# Shaping a minibinder for an SRPBCC domain-containing protein

How does a small helical protein grip a surface that is part polar and part greasy? This site on an SRPBCC domain-containing protein sets a loop bearing aspartate, histidine and tryptophan near prolines, leucines and methionines. A binder has to cover the nonpolar groups while replacing the hydrogen bonds that polar ones make with water. All structures and binding effects here are predicted by computation, and none has been measured.

Target: MRAWIMAAALAAAAGTAQAEVVDAQAGGFQVRETVEVAAKPDAVWKALVDVGGWWSSDHTWSGDAKNLSLDPKPGGCWCERWPDGGAQHMTVTFVQSNRELRTTGALGPLSMMAVSGAMTFKLQPKGEGTTLTVTYSVGGYAPQGLAGLAAPVDGVLKAQVERLGRYAATGKP

Starting binder: MTLREELERIVAQTARRKGFDVRHLNYNDIDEVKDELEELVEEGKYDDILRKYGMDDAELMAEFLRILMDDDFWERAA

This is the structural model for those sequences.
């Protein structure tokens, strides 16, 4: 009468995000990434606004994340610049330092479509750390529907949010 | 072989034909692969796929776009 209690500790590895397609419809989709970060909100905020430190170089136009910048004020640009061009990844629409950044835009290849979205980074204190939640809601004109793009977008953002969590906690993405 | 698997092979082959290192594609590279696929669809290169799966050009391009945006696909292609 002895049951082995296998405590399957789902200890999330540092920087592992919980990813979710919240909703996916022809007219649009929402994805959510949640990660527990071993750093206080002000440290996570500093890492977040240093976007070139954590965003993947493969998910840029130039191939080099060091060409990214993010100006955390209303109307500020999350931009990329290279010698003969540039891209506006997002525009900042709302800022509460150390708590929330909201941006609008069409991320990466979505910018080739008549769509856009709202991306929100929320930082909630949790003990000595932070719960970071990122949501991205996308809609617009897509005659073939947007639902099939939800999973790819969720996958990209999961990876980027994991990089942010590691960057904030360790200084490396 | 599923439709998705067949289209993944086409996307990967197209990227390699353009001379891209599929391990290190940026968004400009993705855009060039997309443009090439669009040209090939318009030229009728994949009409056999359209007939096999009951699709039109726009549906096929939408499937290609989903693949182009999928990091798991690019990791498999590398």
């Amino acid at each position: 009468m002895r049951a082995w209690i296998m405590a399957a500790a789902l200890a999330a590895a540092a920087g592992t995000a919980q990813a979710e397609v919240v909703d996916a419809q022809a007219g649009g989709f929402q994805v959510r990434e949640t990660v527990e970060v071993a750093a206080k909100p002000d440290a996570v905020w500093k890492a977040l606004v240093d976007v070139g430190g954590w965003w993947s170089s493969d998910h840029t136009w130039s191939g080099d994340a060091k060409n990214l910048s993010l100006d955390p004020k209303p109307g500020g640009c999350w931009c990329e610049r290279w010698p003969d061009g540039g891209a506006q990844h997002m525009t900042v629409t709302f800022v509460q330092s150390n708590r929330e950044l909201r941006t609008t835009g069409a991320l990466g290849p979505l910018s080739m479509m008549a769509v856009s979205g709202a991306m929100t980074f929320k930082l909630q204190p949790k003990g000595e750390g932070t719960t970071l939640t990122v949501t991205y809601s996308v809609g617009g004109y897509a005659p073939q529907g947007l639902a099939g793009l939800a999973a790819p977008v969720d996958g990209v953002l999961k990876a980027q949010v994991e990089r942010l969590g590691r960057y904030a906690a360790t200084g490396k993405p | 072989m599923t439709l998705r698997e067949e289209l993944e092979r086409i996307v990967a082959q197209t990227a390699r034909r353009k001379g891209f290192d599929v391990r290190h594609l940026n968004y400009n590279d993705i855009d060039e692969v997309k443009d090439e696929l669009e040209e090939l669809v318009e030229e009728g290169k994949y009409d056999d796929i359209l007939r096999k799966y009951g699709m039109d050009d726009a549906e096929l391009m939408a499937e290609f776009l989903r693949i182009l945006m999928d990091d798991d696909f690019w990791e498999r292609a590398a």

Each variant is compared with its parent, the best design so far. Swaps always name binder residues.

## The loop and the start of helix 2

What happens with R23H and N26H in the loop, D31F in helix 2 and A62T in helix 4? The variant scores far below the parent. Binder N26 had hydrogen-bonded to the backbone of target W61, while D31 met target M112 and A62 met target Q144. The variant cannot be placed reliably, and no single swap can be blamed.

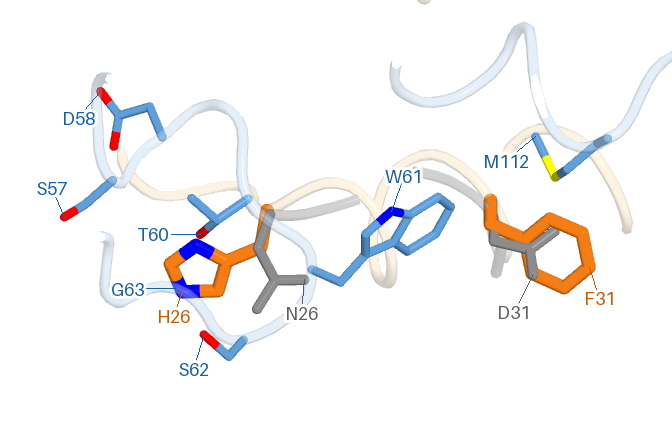
N26H and D31F, with old side chains gray and new ones orange, beside target W61, G63 and M112 in blue. Only one of the repeated predictions is pictured each time, with dashes for its possible hydrogen bonds; only those that persist from model to model count as bonds in the text.

How does Y27H in helix 2 fare alongside D47A in helix 3? It scores below the parent. Histidine keeps tyrosine's contacts with target H59, T60, W61, G108 and P109, and position 47 has no lasting contact either way. Binder N26 stops resting on target W61, which may contribute.

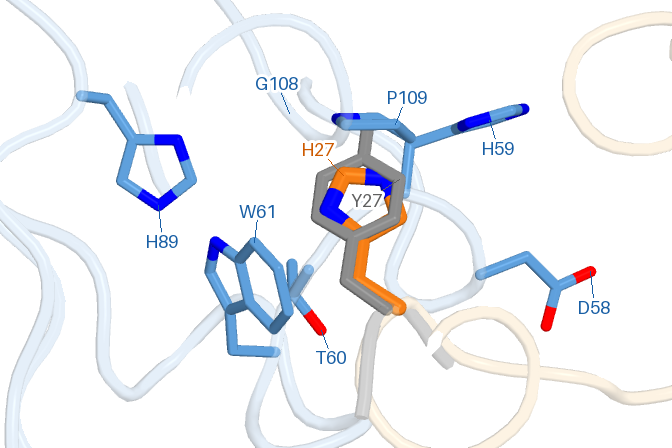
Y27H among target H59, T60, W61 and P109.

Does moving a side-chain branch, with L25I in the loop, matter? This variant scores above the parent, so L25I is carried forward. Both residues only graze target D58. Binder L65 gains target L149, while N26 and N28 lose their hydrogen bonds to target W61. The binder may have settled differently, but the contacts give no clear explanation.

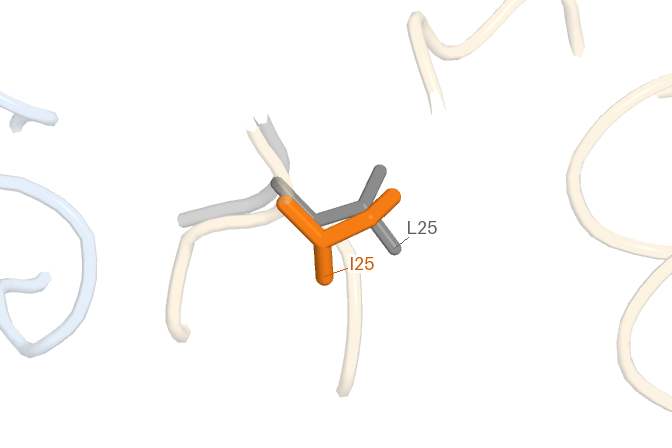
L25I, with no target residue near enough to be drawn.

## Around the target's histidine and tryptophan

What comes of combining N28F, A62N, D70L and D71F? The result is far below the parent, with no dependable pose. In helix 5, binder D71 had hydrogen-bonded to target H59, which a phenylalanine side chain cannot do. That is one plausible cost among four swaps.

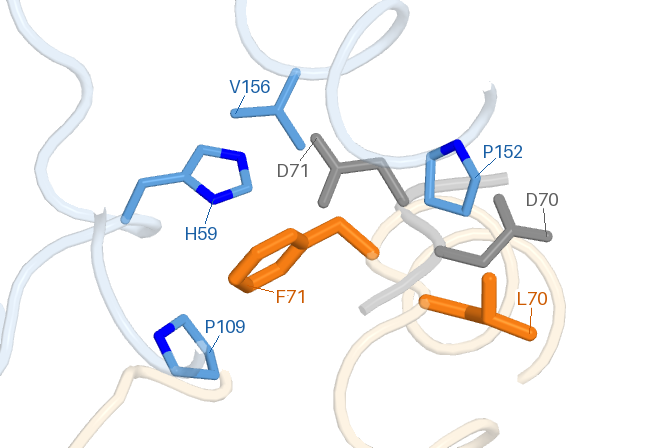
D71F and D70L near target H59, P109, P152 and V156.

And Y27E with R66L? This pair also scores far below the parent, and its position on the target is uncertain. Glutamate puts a charge where binder Y27 lay against target W61 and P109, and burying charge is generally costly. Leucine, however, also replaces an arginine that covered target G148 and L149.

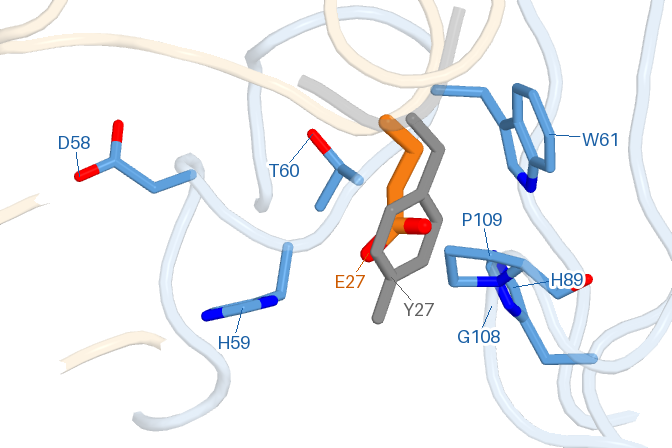
Y27E beside target D58, H59, W61 and P109.

How do the polar swaps I25N, N26Q, Y27T and D71Q fare? They land far below the parent. Binder Y27 and D71 both hydrogen-bonded to target H59, so replacing them together may unsettle that region, though there is no trustworthy pose to check.

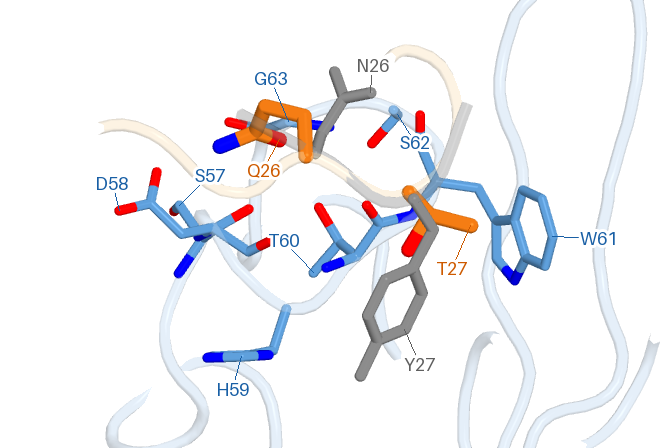
Y27T and N26Q, laid onto the earlier design's pose, near target H59, T60, W61 and G63.

What about Y27N with D31V, both in helix 2? The variant scores above the parent, and both swaps are kept. Asparagine gives up tyrosine's hydrogen bond to target H59 and its reach to G108 and P109. It still lies against target H59, T60 and W61, keeping the backbone-to-backbone bond with T60. Valine touches target W61 as well as M112. A nonpolar side chain probably suits those neighbours better than aspartate, although neither swap is tested alone.

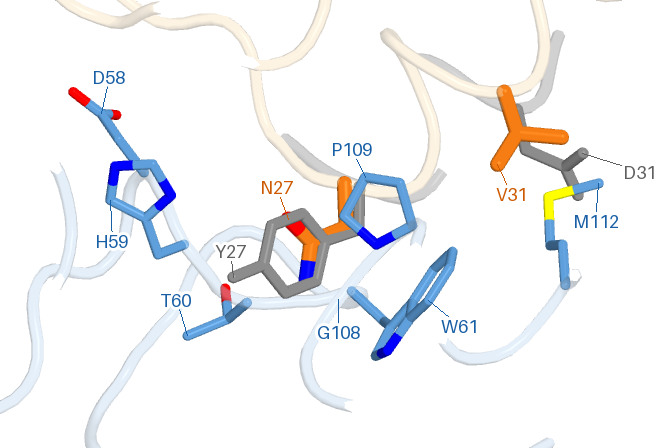
Y27N and D31V with target H59, T60, W61, P109 and M112.

## The nonpolar patch and its edges

Where do N26K in the loop and M69F in helix 4 leave the design? It scores far below the parent. Lysine keeps the contact with target G63, and phenylalanine adds target L149 and P152 to P109 and L110. Yet binder L65 loses target M113 and L149, and binder N27 loses target H59. The rigid ring may displace its neighbours, a reminder that one residue's new contacts can come at another's expense.

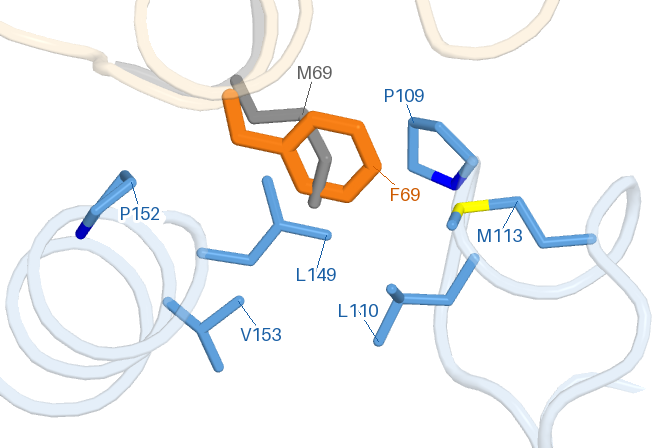
M69F among target P109, L110, L149 and P152.

What do N28F and I30E do in helix 2? Together they score below the parent. Phenylalanine settles against target W61 and W82, but glutamate only brushes target P109, which isoleucine had covered. Binder N27 again loses target H59, and L65 loses target M113. Putting a charge beside the proline may outweigh any aromatic gain.

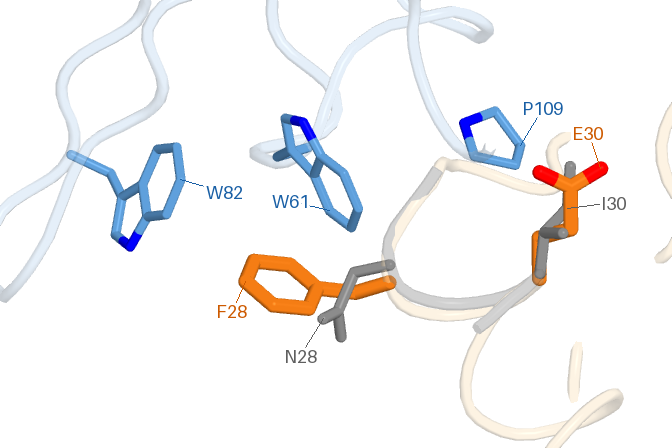
N28F and I30E with target W61, W82 and P109.

What if N27S accompanies L65W in helix 4? The variant falls far below the parent. Serine keeps the backbone bond to target T60 and reaches P109, but leaves H59. Tryptophan also reaches target P109, while binder I30 and M69 both lose it, which suggests crowding around the proline.

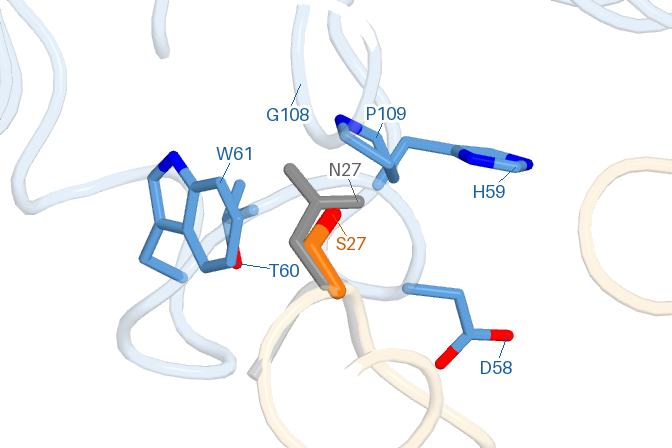
N27S beside target H59, T60, W61 and P109.

## Helix 4 and the target's loops

Does R66Q alone change anything? It scores about level with the parent and is not kept. Glutamine rests against target G148 just as arginine does, so the positive charge appears dispensable.

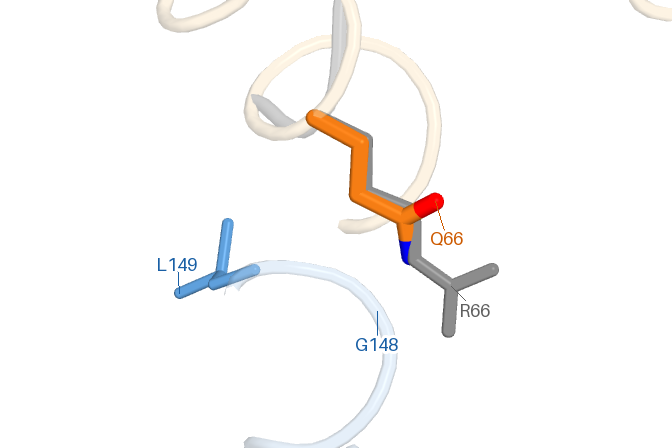
R66Q beside target G148 and L149.

And if R66Q comes with N28S, K34M and A58Q? This combination scores above the parent, and all four swaps carry forward. Serine hydrogen-bonds to the backbone of target W61, which asparagine only skimmed, and binder N27 gains a bond to the backbone of target H59. Binder Q58 adds a hydrogen bond to target Q144, something alanine's side chain cannot offer. Q66 now reaches target L149, while position 34 stays at the fringe of target M112. The added hydrogen bonds are a likely reason, though the credit cannot be divided.

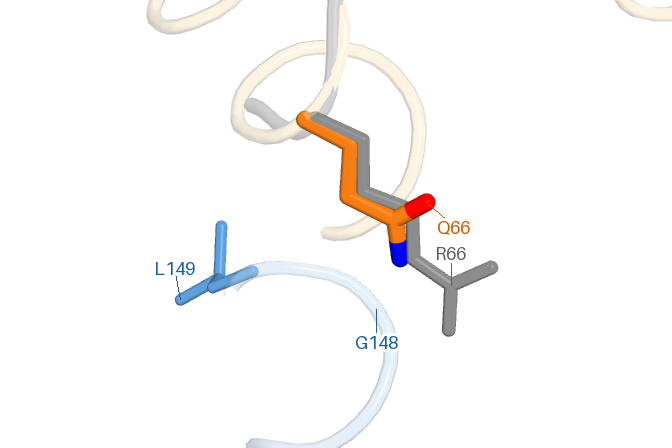
R66Q in the combined variant, with target G148 and L149.

How does the design respond to N26M, N27S, A62G and D70N? It drops far below the parent. Methionine keeps target G63 and binder N70 settles on target P152, but serine again loses target H59. Glycine nearly lets go of target Q144 and may loosen helix 4, where L65 loses target L149. Both variants carrying N27S fare badly, which casts suspicion on it without isolating it.

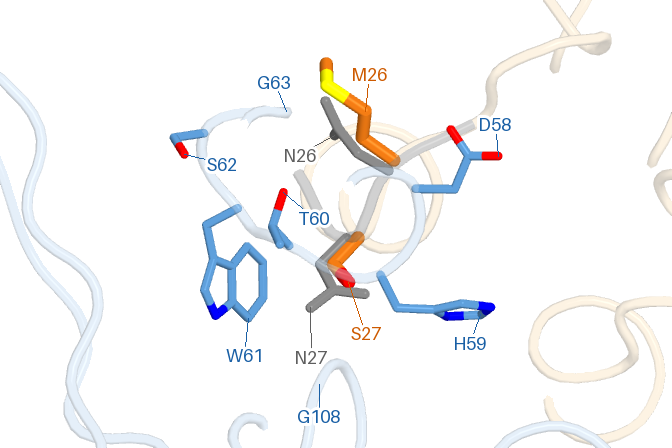
N27S and N26M with target H59, T60, W61 and G63.

What does E59Y do in helix 4? It scores below the parent. Either side chain makes only glancing contact with target Q144, so the contacts do not explain the drop.

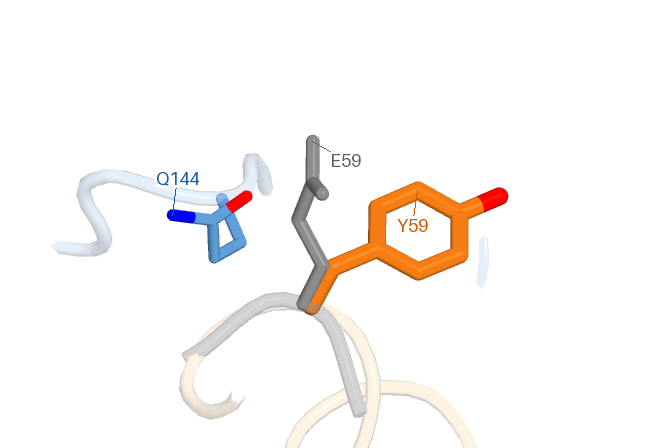
E59Y near target Q144.

What follows from H24S, N26I, S28N and K45R? The variant comes in below the parent. Isoleucine adds contact with target D58, position 24 stays marginal, and position 45 has no stable partner. Restoring asparagine at 28 removes the bond to target W61's backbone, and binder N27 loses its bond to target H59's backbone. Both bonds arrived with S28 and leave with it, suggesting that serine helps seat this end of helix 2.

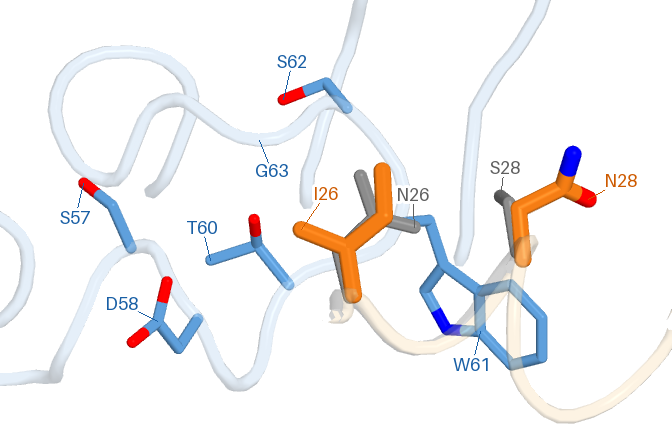
N26I and S28N beside target D58, T60, W61 and G63.

## The whole interface

The best design carries L25I, Y27N, N28S, D31V, K34M, A58Q and R66Q. It scores far above the start, and its interface is predicted with confidence.

Its sequence: MTLREELERIVAQTARRKGFDVRHINNSDIVEVMDELEELVEEGKYDDILRKYGMDDQELMAEFLQILMDDDFWERAA

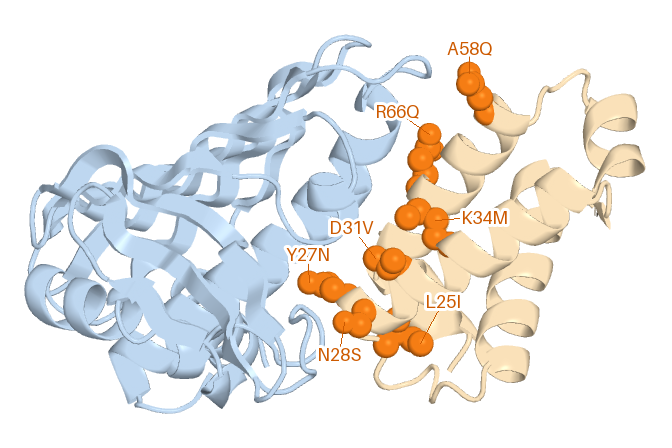
The final complex, with the target pale blue, the binder pale orange and side chains that differ from the start as orange spheres.

So what does this target want? Against its H59 to W61 loop, the predictions favor compact polar side chains that bond to backbone: asparagine at binder position 27 and serine at 28. Binder D71 supplies another bond to target H59, and N26 lies on target G63.

Over the greasy surface, they favor nonpolar side chains of moderate size: binder I30 on target P109, V31 on target W61 and M112, L65 on target M113 and L149, and M69 on target P109 and L110. Along helix 4, a hydrogen-bonding glutamine at 58 and a small alanine at 62 meet target Q144, while either glutamine or arginine serves at 66.

The predictions disfavor tyrosine at binder position 59. They also weigh against aromatic rings at 65 or 69, a negative charge at 30, serine at 27, and replacing A62 or D71, although these warnings all come from swaps made in combination.